The surface that the binder covered was largely hydrophobic: a patch of phenylalanines and aliphatic side chains, a stretch of helix near the C terminus, and polar and charged groups around the rim. It belongs to the target, a bacterial transcriptional regulator of the XRE family.

Target sequence: MNSLKLFGKRLKELRKINKLTQEQLSEIIGLDPKQICRIENGACFTTFETLQKISKVFNVEISDLFFFEHKKPKDALINEMNEIFQSASDDQIQLIYKIVKAINF

The starting design was a 69-residue minibinder with three helices: SIVEDMVILVIAVLASIADKGKPKTASELLEEVLEELEEMEEEEPEEAEAIEFAIDNLEDFLEYLKKKQ

In silico complex, binder last:
Amino acid sequence: MNSLKLFGKRLKELRKINKLTQEQLSEIIGLDPKQICRIENGACFTTFETLQKISKVFNVEISDLFFFEHKKPKDALINEMNEIFQSASDDQIQLIYKIVKAINF
Amino acid sequence: SIVEDMVILVIAVLASIADKGKPKTASELLEEVLEELEEMEEEEPEEAEAIEFAIDNLEDFLEYLKKKQ
């Protein structure tokens, strides 16, 4: 699943929960309404500065902006992770390994 | 792009670690991520501009994480 689309969907959900139009949100955080539209449709990402502004507007933590809720069985998640690992470049797999090792299991 | 997907994933995972009370662990991981990106930028000139934007974004994220400590 495309991460840009997942983030865009989450942003739209939070915006609607807060009862804001794209124009209203854009005015609060200082972006063009077309930029908000592109982000929500998964066409582009944004800057971390904008993520901070968004989190403040929605009164959520940064991590809440990335809550892609689907409860999948462990085996399905492992299979999906294996597919990601096999498509990763050598440099990407080294980075993934460091992140995974740092998670306290 | 693949670089944008990676930035999203890094922020999602490390923000979750930090919000669960481990911002120092998240910042140390992010410093390692930045080191790897700098190496990738030198080795992949076709992606260098996208990687530079990713580094700038993640450096701002690192500053955020250090404030949470």

Its helix 1 lay across the target's F45, F48 and F66, helix 2 ran along the target's L95, K98 and A102, and helix 3 met the target's T47 and F48. All structures and binding effects here are computed predictions, and none was measured. Mutations always refer to the binder.

The first mutant, I11L with E32Y, left predicted binding essentially unchanged. Leucine kept the target's F48 and F66 and traded L51 for F45, while tyrosine turned a glancing contact with the target's K98 into a hydrogen bond. With no net gain, the starting design remained the running best.

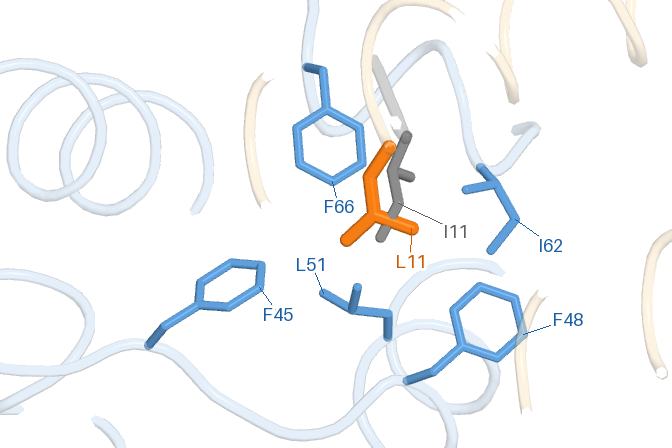
I11L near the target's F45, F48, L51 and F66, with the old side chain gray, the new one orange and target residues blue. These views use one predicted model apiece and draw its polar contacts as dashes; the discussion ignores those that don't recur across predictions.

E36D with Y64Q sharply reduced predicted binding. The glutamate had formed a salt bridge with the target's K98, and the tyrosine had rested against the target's F48 and I62. The mutant could not be placed reliably, so lost reach and lost aromatic surface were only possible explanations.

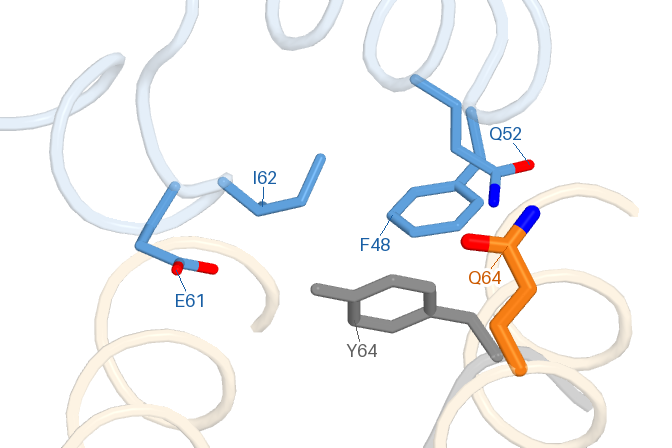
Y64Q, laid onto the earlier pose, near the target's F48 and I62.

With D19E and L29I, predicted affinity increased. Isoleucine touched the target's A102, as leucine had. Glutamate kept the hydrogen bonds to the target's S63 and added one to the backbone of I62, so its extra length may have helped, despite the like charge of the target's E61 nearby. Both mutations entered the running best.

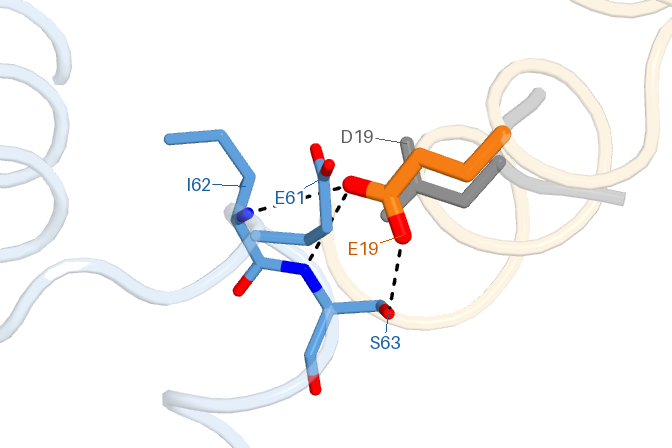
D19E beside the target's E61, I62 and S63.

V7Q, L9E and E39K together improved predicted binding and were carried forward. Glutamine stayed against the target's F45. Position 9, which had only brushed the target's I99, now hydrogen-bonded to its S3, and position 39 gained a salt bridge with its D91. Polar partners seemed to suit the rim, though the three contributions could not be separated.

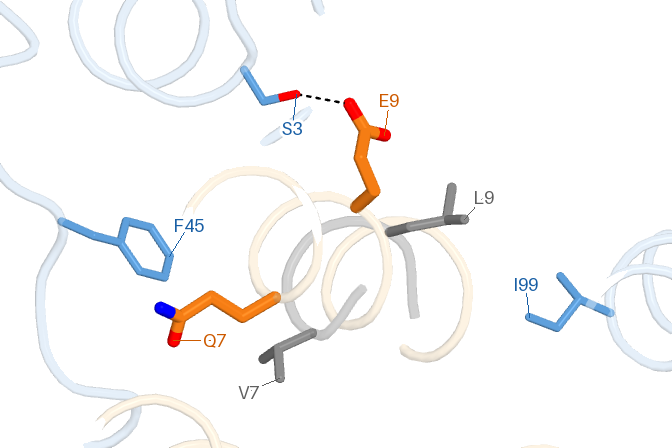
V7Q and L9E with the target's S3, F45 and I99.

The combination of A15F, K22L and Y64K scored far below the running best, and no dependable pose emerged. Alanine had sat against the target's I62 and S63, where a phenyl ring might not fit. The mutant also removed the lysine that bonded to the target's A102 backbone, along with the aromatic ring at 64.

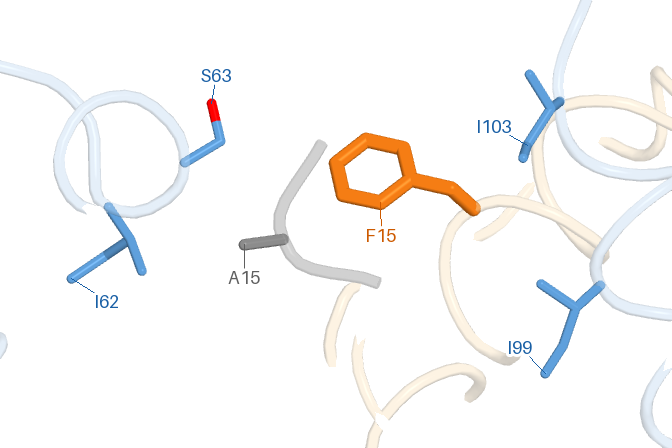
A15F, laid onto the earlier pose, near the target's I62 and S63.

D5N, I8V and A12G were predicted to be very damaging as a set. The binder's D5 had bonded to the backbone of the target's S3 and L4, I8 had contacted S3, L4, F45 and F66, and A12 had touched F66. Trimming two neighboring hydrophobic side chains may have underfilled the patch, but the binding mode was too uncertain to tell.

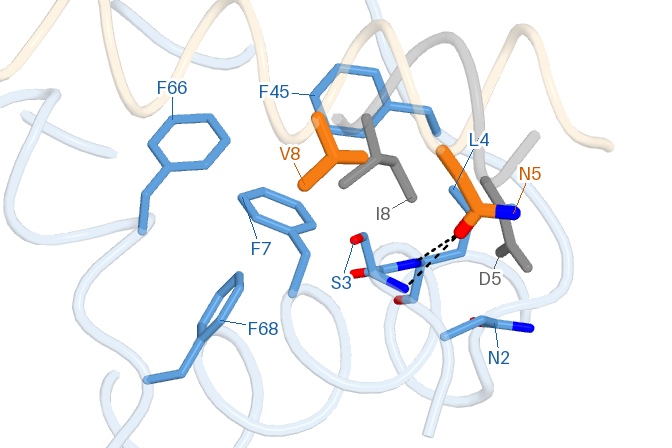
I8V and D5N near the target's S3, L4, F45 and F66.

Predicted affinity also decreased steeply with D5P, E19D and E32L, which gave no trustworthy pose. Proline cannot form the aspartate's side-chain hydrogen bonds, and leucine cannot keep the salt bridge from the binder's E32 to the target's K98. Aspartate at 19 had worked in the starting pose, so that reversal seemed unlikely to be the whole cause.

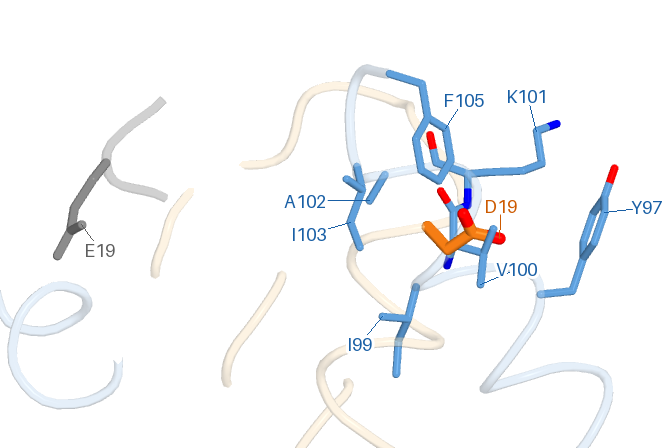
E19D, laid onto the earlier pose, with target residues including I99, A102 and I103.

Next came A12M, E36D and Y64S, and predicted binding was greatly reduced. Methionine put bulk where alanine had met the target's F66, the acid at 36 now lay near the target's D91, and serine removed the ring that had covered F48 and I62. Without a reliable structure, any of them could have been responsible.

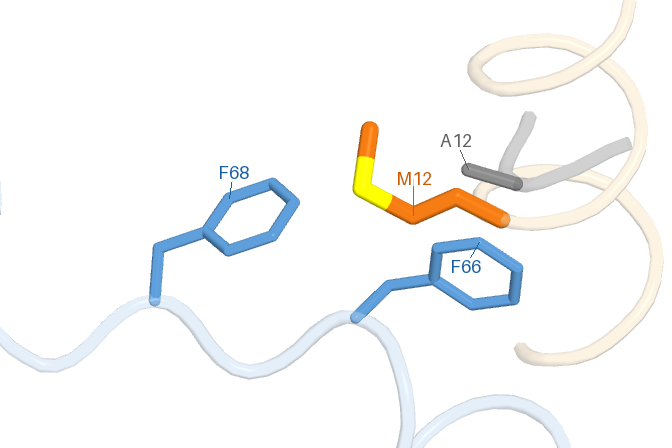
A12M beside the target's F66 and F68.

S16M, V33F and K39Q scored well below the running best, by a large margin. Here the binder shifted: position 33 left the target's L95 and met its S3, F45, F66 and F68 instead. Neither M16 nor Q39 held a steady contact, and the salt bridge to the target's D91 was gone. The new ring may have favored a different, poorer arrangement.

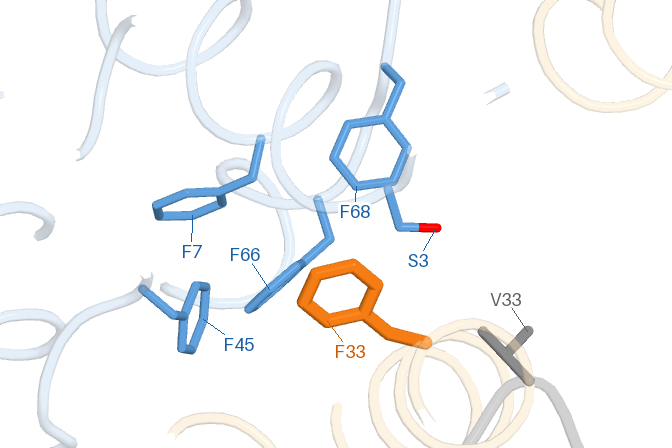
V33F, with the old binder laid onto the new pose, near the target's F45, F66 and F68.

For D5K, I8L and F53L, predicted affinity decreased drastically, and the binder's position became uncertain. Lysine replaced an acceptor for the target's N-terminal backbone, and leucine replaced the ring that touched the target's T47. Position 8 kept its size but changed its branching, which could matter in a closely fitted patch.

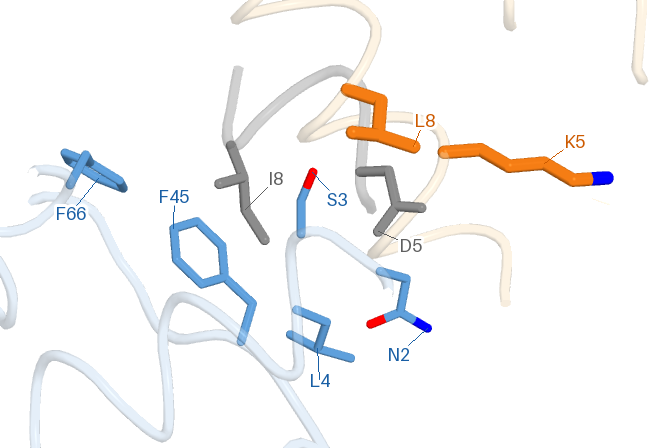
I8L and D5K, laid onto the earlier pose, near the target's S3, L4, F45 and F66.

E19N with N57Q was predicted to be severely damaging. Both original residues had hydrogen-bonded to the target's backbone, E19 at I62 and S63, and N57 at T46 and F48. Such bonds demand precise distances, so shortening one side chain and lengthening the other plausibly broke them, although no clear pose was available to show it.

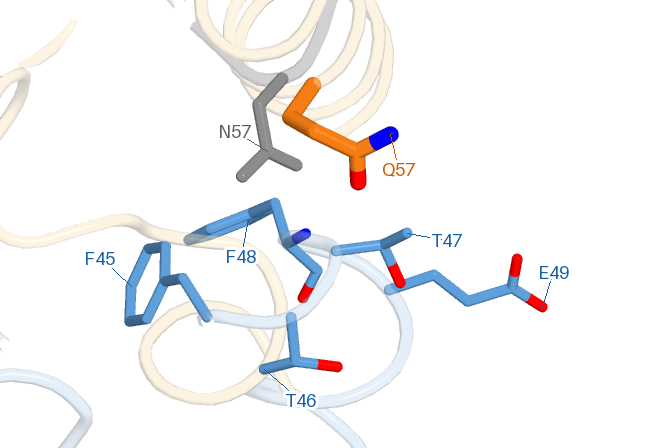
N57Q, laid onto the earlier pose, near the target's T46, T47 and F48.

D5E, T25I and F61M improved predicted binding, giving a new running best. Glutamate lay against the target's N2 and S3 without the earlier backbone bonds, position 25 still only grazed the target's A102, and methionine took over the contact with its F48. The binder's I11 also regained a contact with F48, but these small changes did not clearly explain the gain.

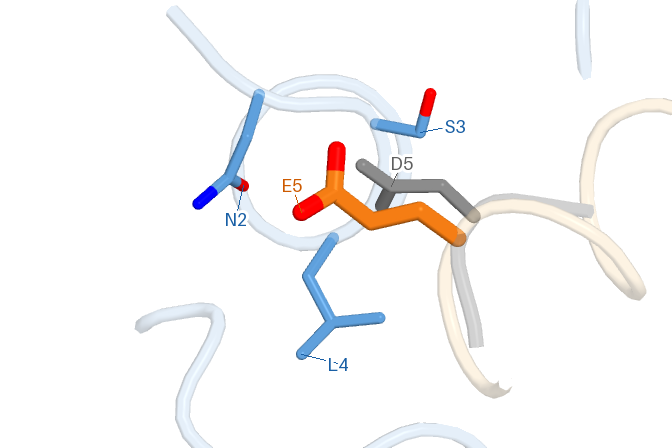
D5E beside the target's N2, S3 and L4.

E4W with N57K scored far lower, with no convincing placement. A bulky indole replaced the glutamate against the target's L4. Lysine, long and unable to accept a hydrogen bond through its side chain, was probably a poor substitute for asparagine along the target's T46 to F48 backbone.

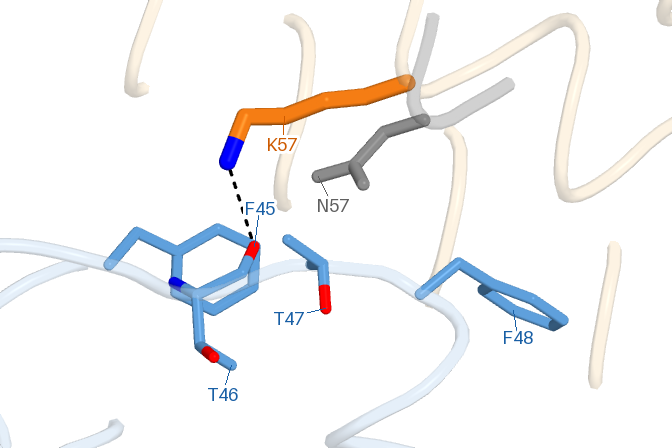
N57K near the target's T46, T47 and F48.

E5N, D60Q and Y64W were predicted to be tolerated, and the running best stayed as it was. Asparagine bonded to the target's S3 backbone, and glutamine added bonds to the backbone of the target's F48 and E49. Tryptophan kept tyrosine's contacts with F48 and I62, suggesting that either ring could serve.

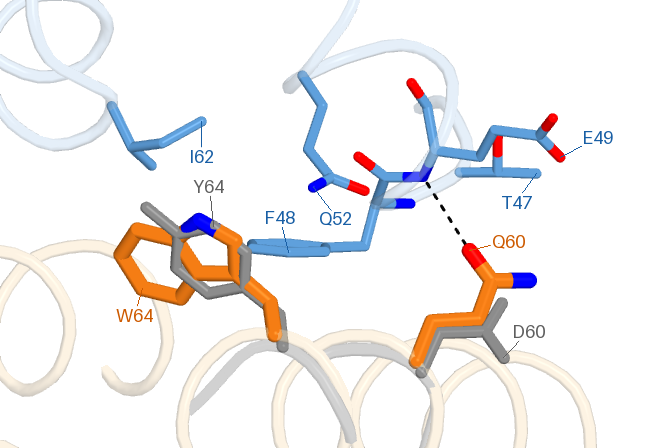
Y64W and D60Q near the target's F48, E49 and I62.

Predicted affinity increased with A12G and D60Q, and both were kept. Glutamine stayed against the target's F48 and bonded to the E49 backbone, while removing an acid from that acidic neighborhood. Glycine only skimmed the target's S63 and F66, but the binder's I8 reached F68 and its E9 reached H70, perhaps because helix 1 settled closer. Since A12G and N5 had now each appeared without apparent harm, I8V became the likeliest culprit in the earlier D5N, I8V and A12G mutant.

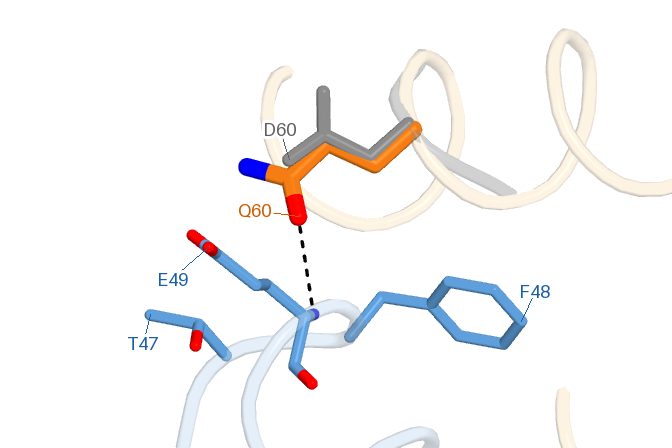
D60Q beside the target's T47, F48 and E49.

E4F with Q7Y strongly reduced predicted binding. Phenylalanine lost the contact with the target's L4 and hardly reached F45, while tyrosine lay against F45 as glutamine had. The binder's I8 lost the target's F68, I11 lost F45, and F53 lost T46, as though the added rings had displaced their neighbors.

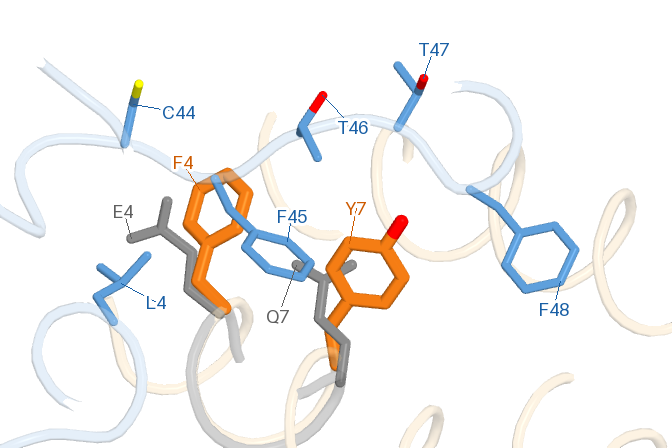
Q7Y and E4F near the target's L4 and F45.

E9S, E32D and N57D scored below the running best. Serine lost the hydrogen bonds to the target's S3 and H70, whereas D32 kept the salt bridge to its K98. D57 retained the bond to the target's F48 backbone but lost the one to T46, plausibly because it lacked asparagine's amide donor. The binder's Q60 also lost its contacts.

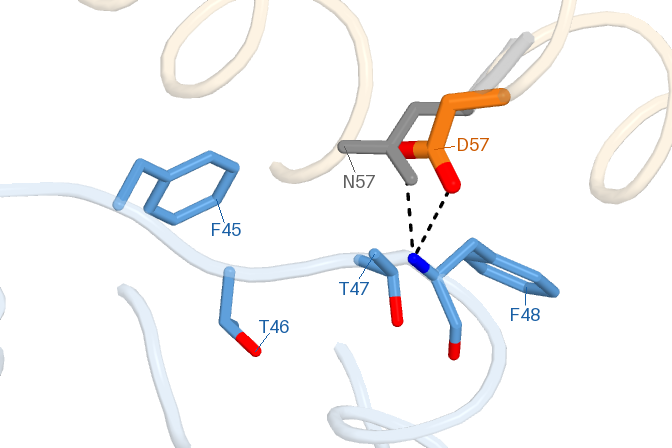
N57D beside the target's T46, T47 and F48.

The best design overall carried D5E, V7Q, L9E, A12G, D19E, T25I, L29I, E39K, D60Q and F61M. It scored far above the start, with a confidently predicted interface.

Final sequence: SIVEEMQIEVIGVLASIAEKGKPKIASEILEEVLEELEKMEEEEPEEAEAIEFAIDNLEQMLEYLKKKQ

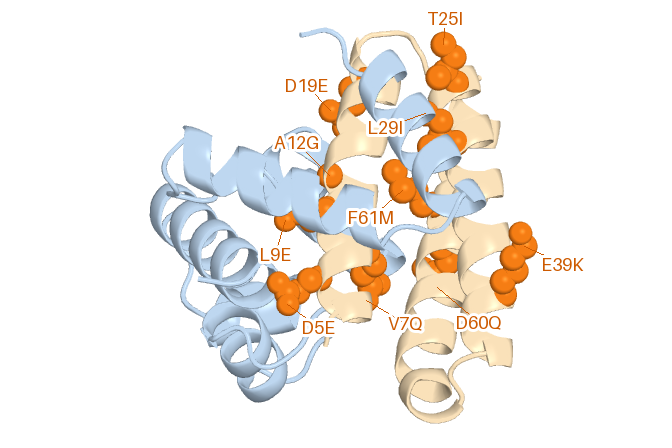
The whole final complex, with the target pale blue, the binder pale orange and side chains that differ from the start as orange spheres.

Because mutations always came in groups, the preferences at single positions remained inferences. The predictions favored a hydrophobic center, with the binder's I8 and an aliphatic residue at 11 on the target's phenylalanine patch, small residues at 12 and 15, and methionine at 61 and an aromatic ring at 64 against the target's F48. The binder's I29 and V33 covered the target's I99 and L95.

Around that center, they favored polar side chains of the right length: N57 and Q60 for the target's backbone from T46 to E49, E19 for its I62 and S63, E9 for its S3 and H70, and K39 for its D91, with E32 paired to its K98. The changes to avoid, on the same predicted evidence, were added bulk at binder positions 4, 12, 15 and 33, replacement of I8 or N57, shortening of E36, and loss of the ring at 64.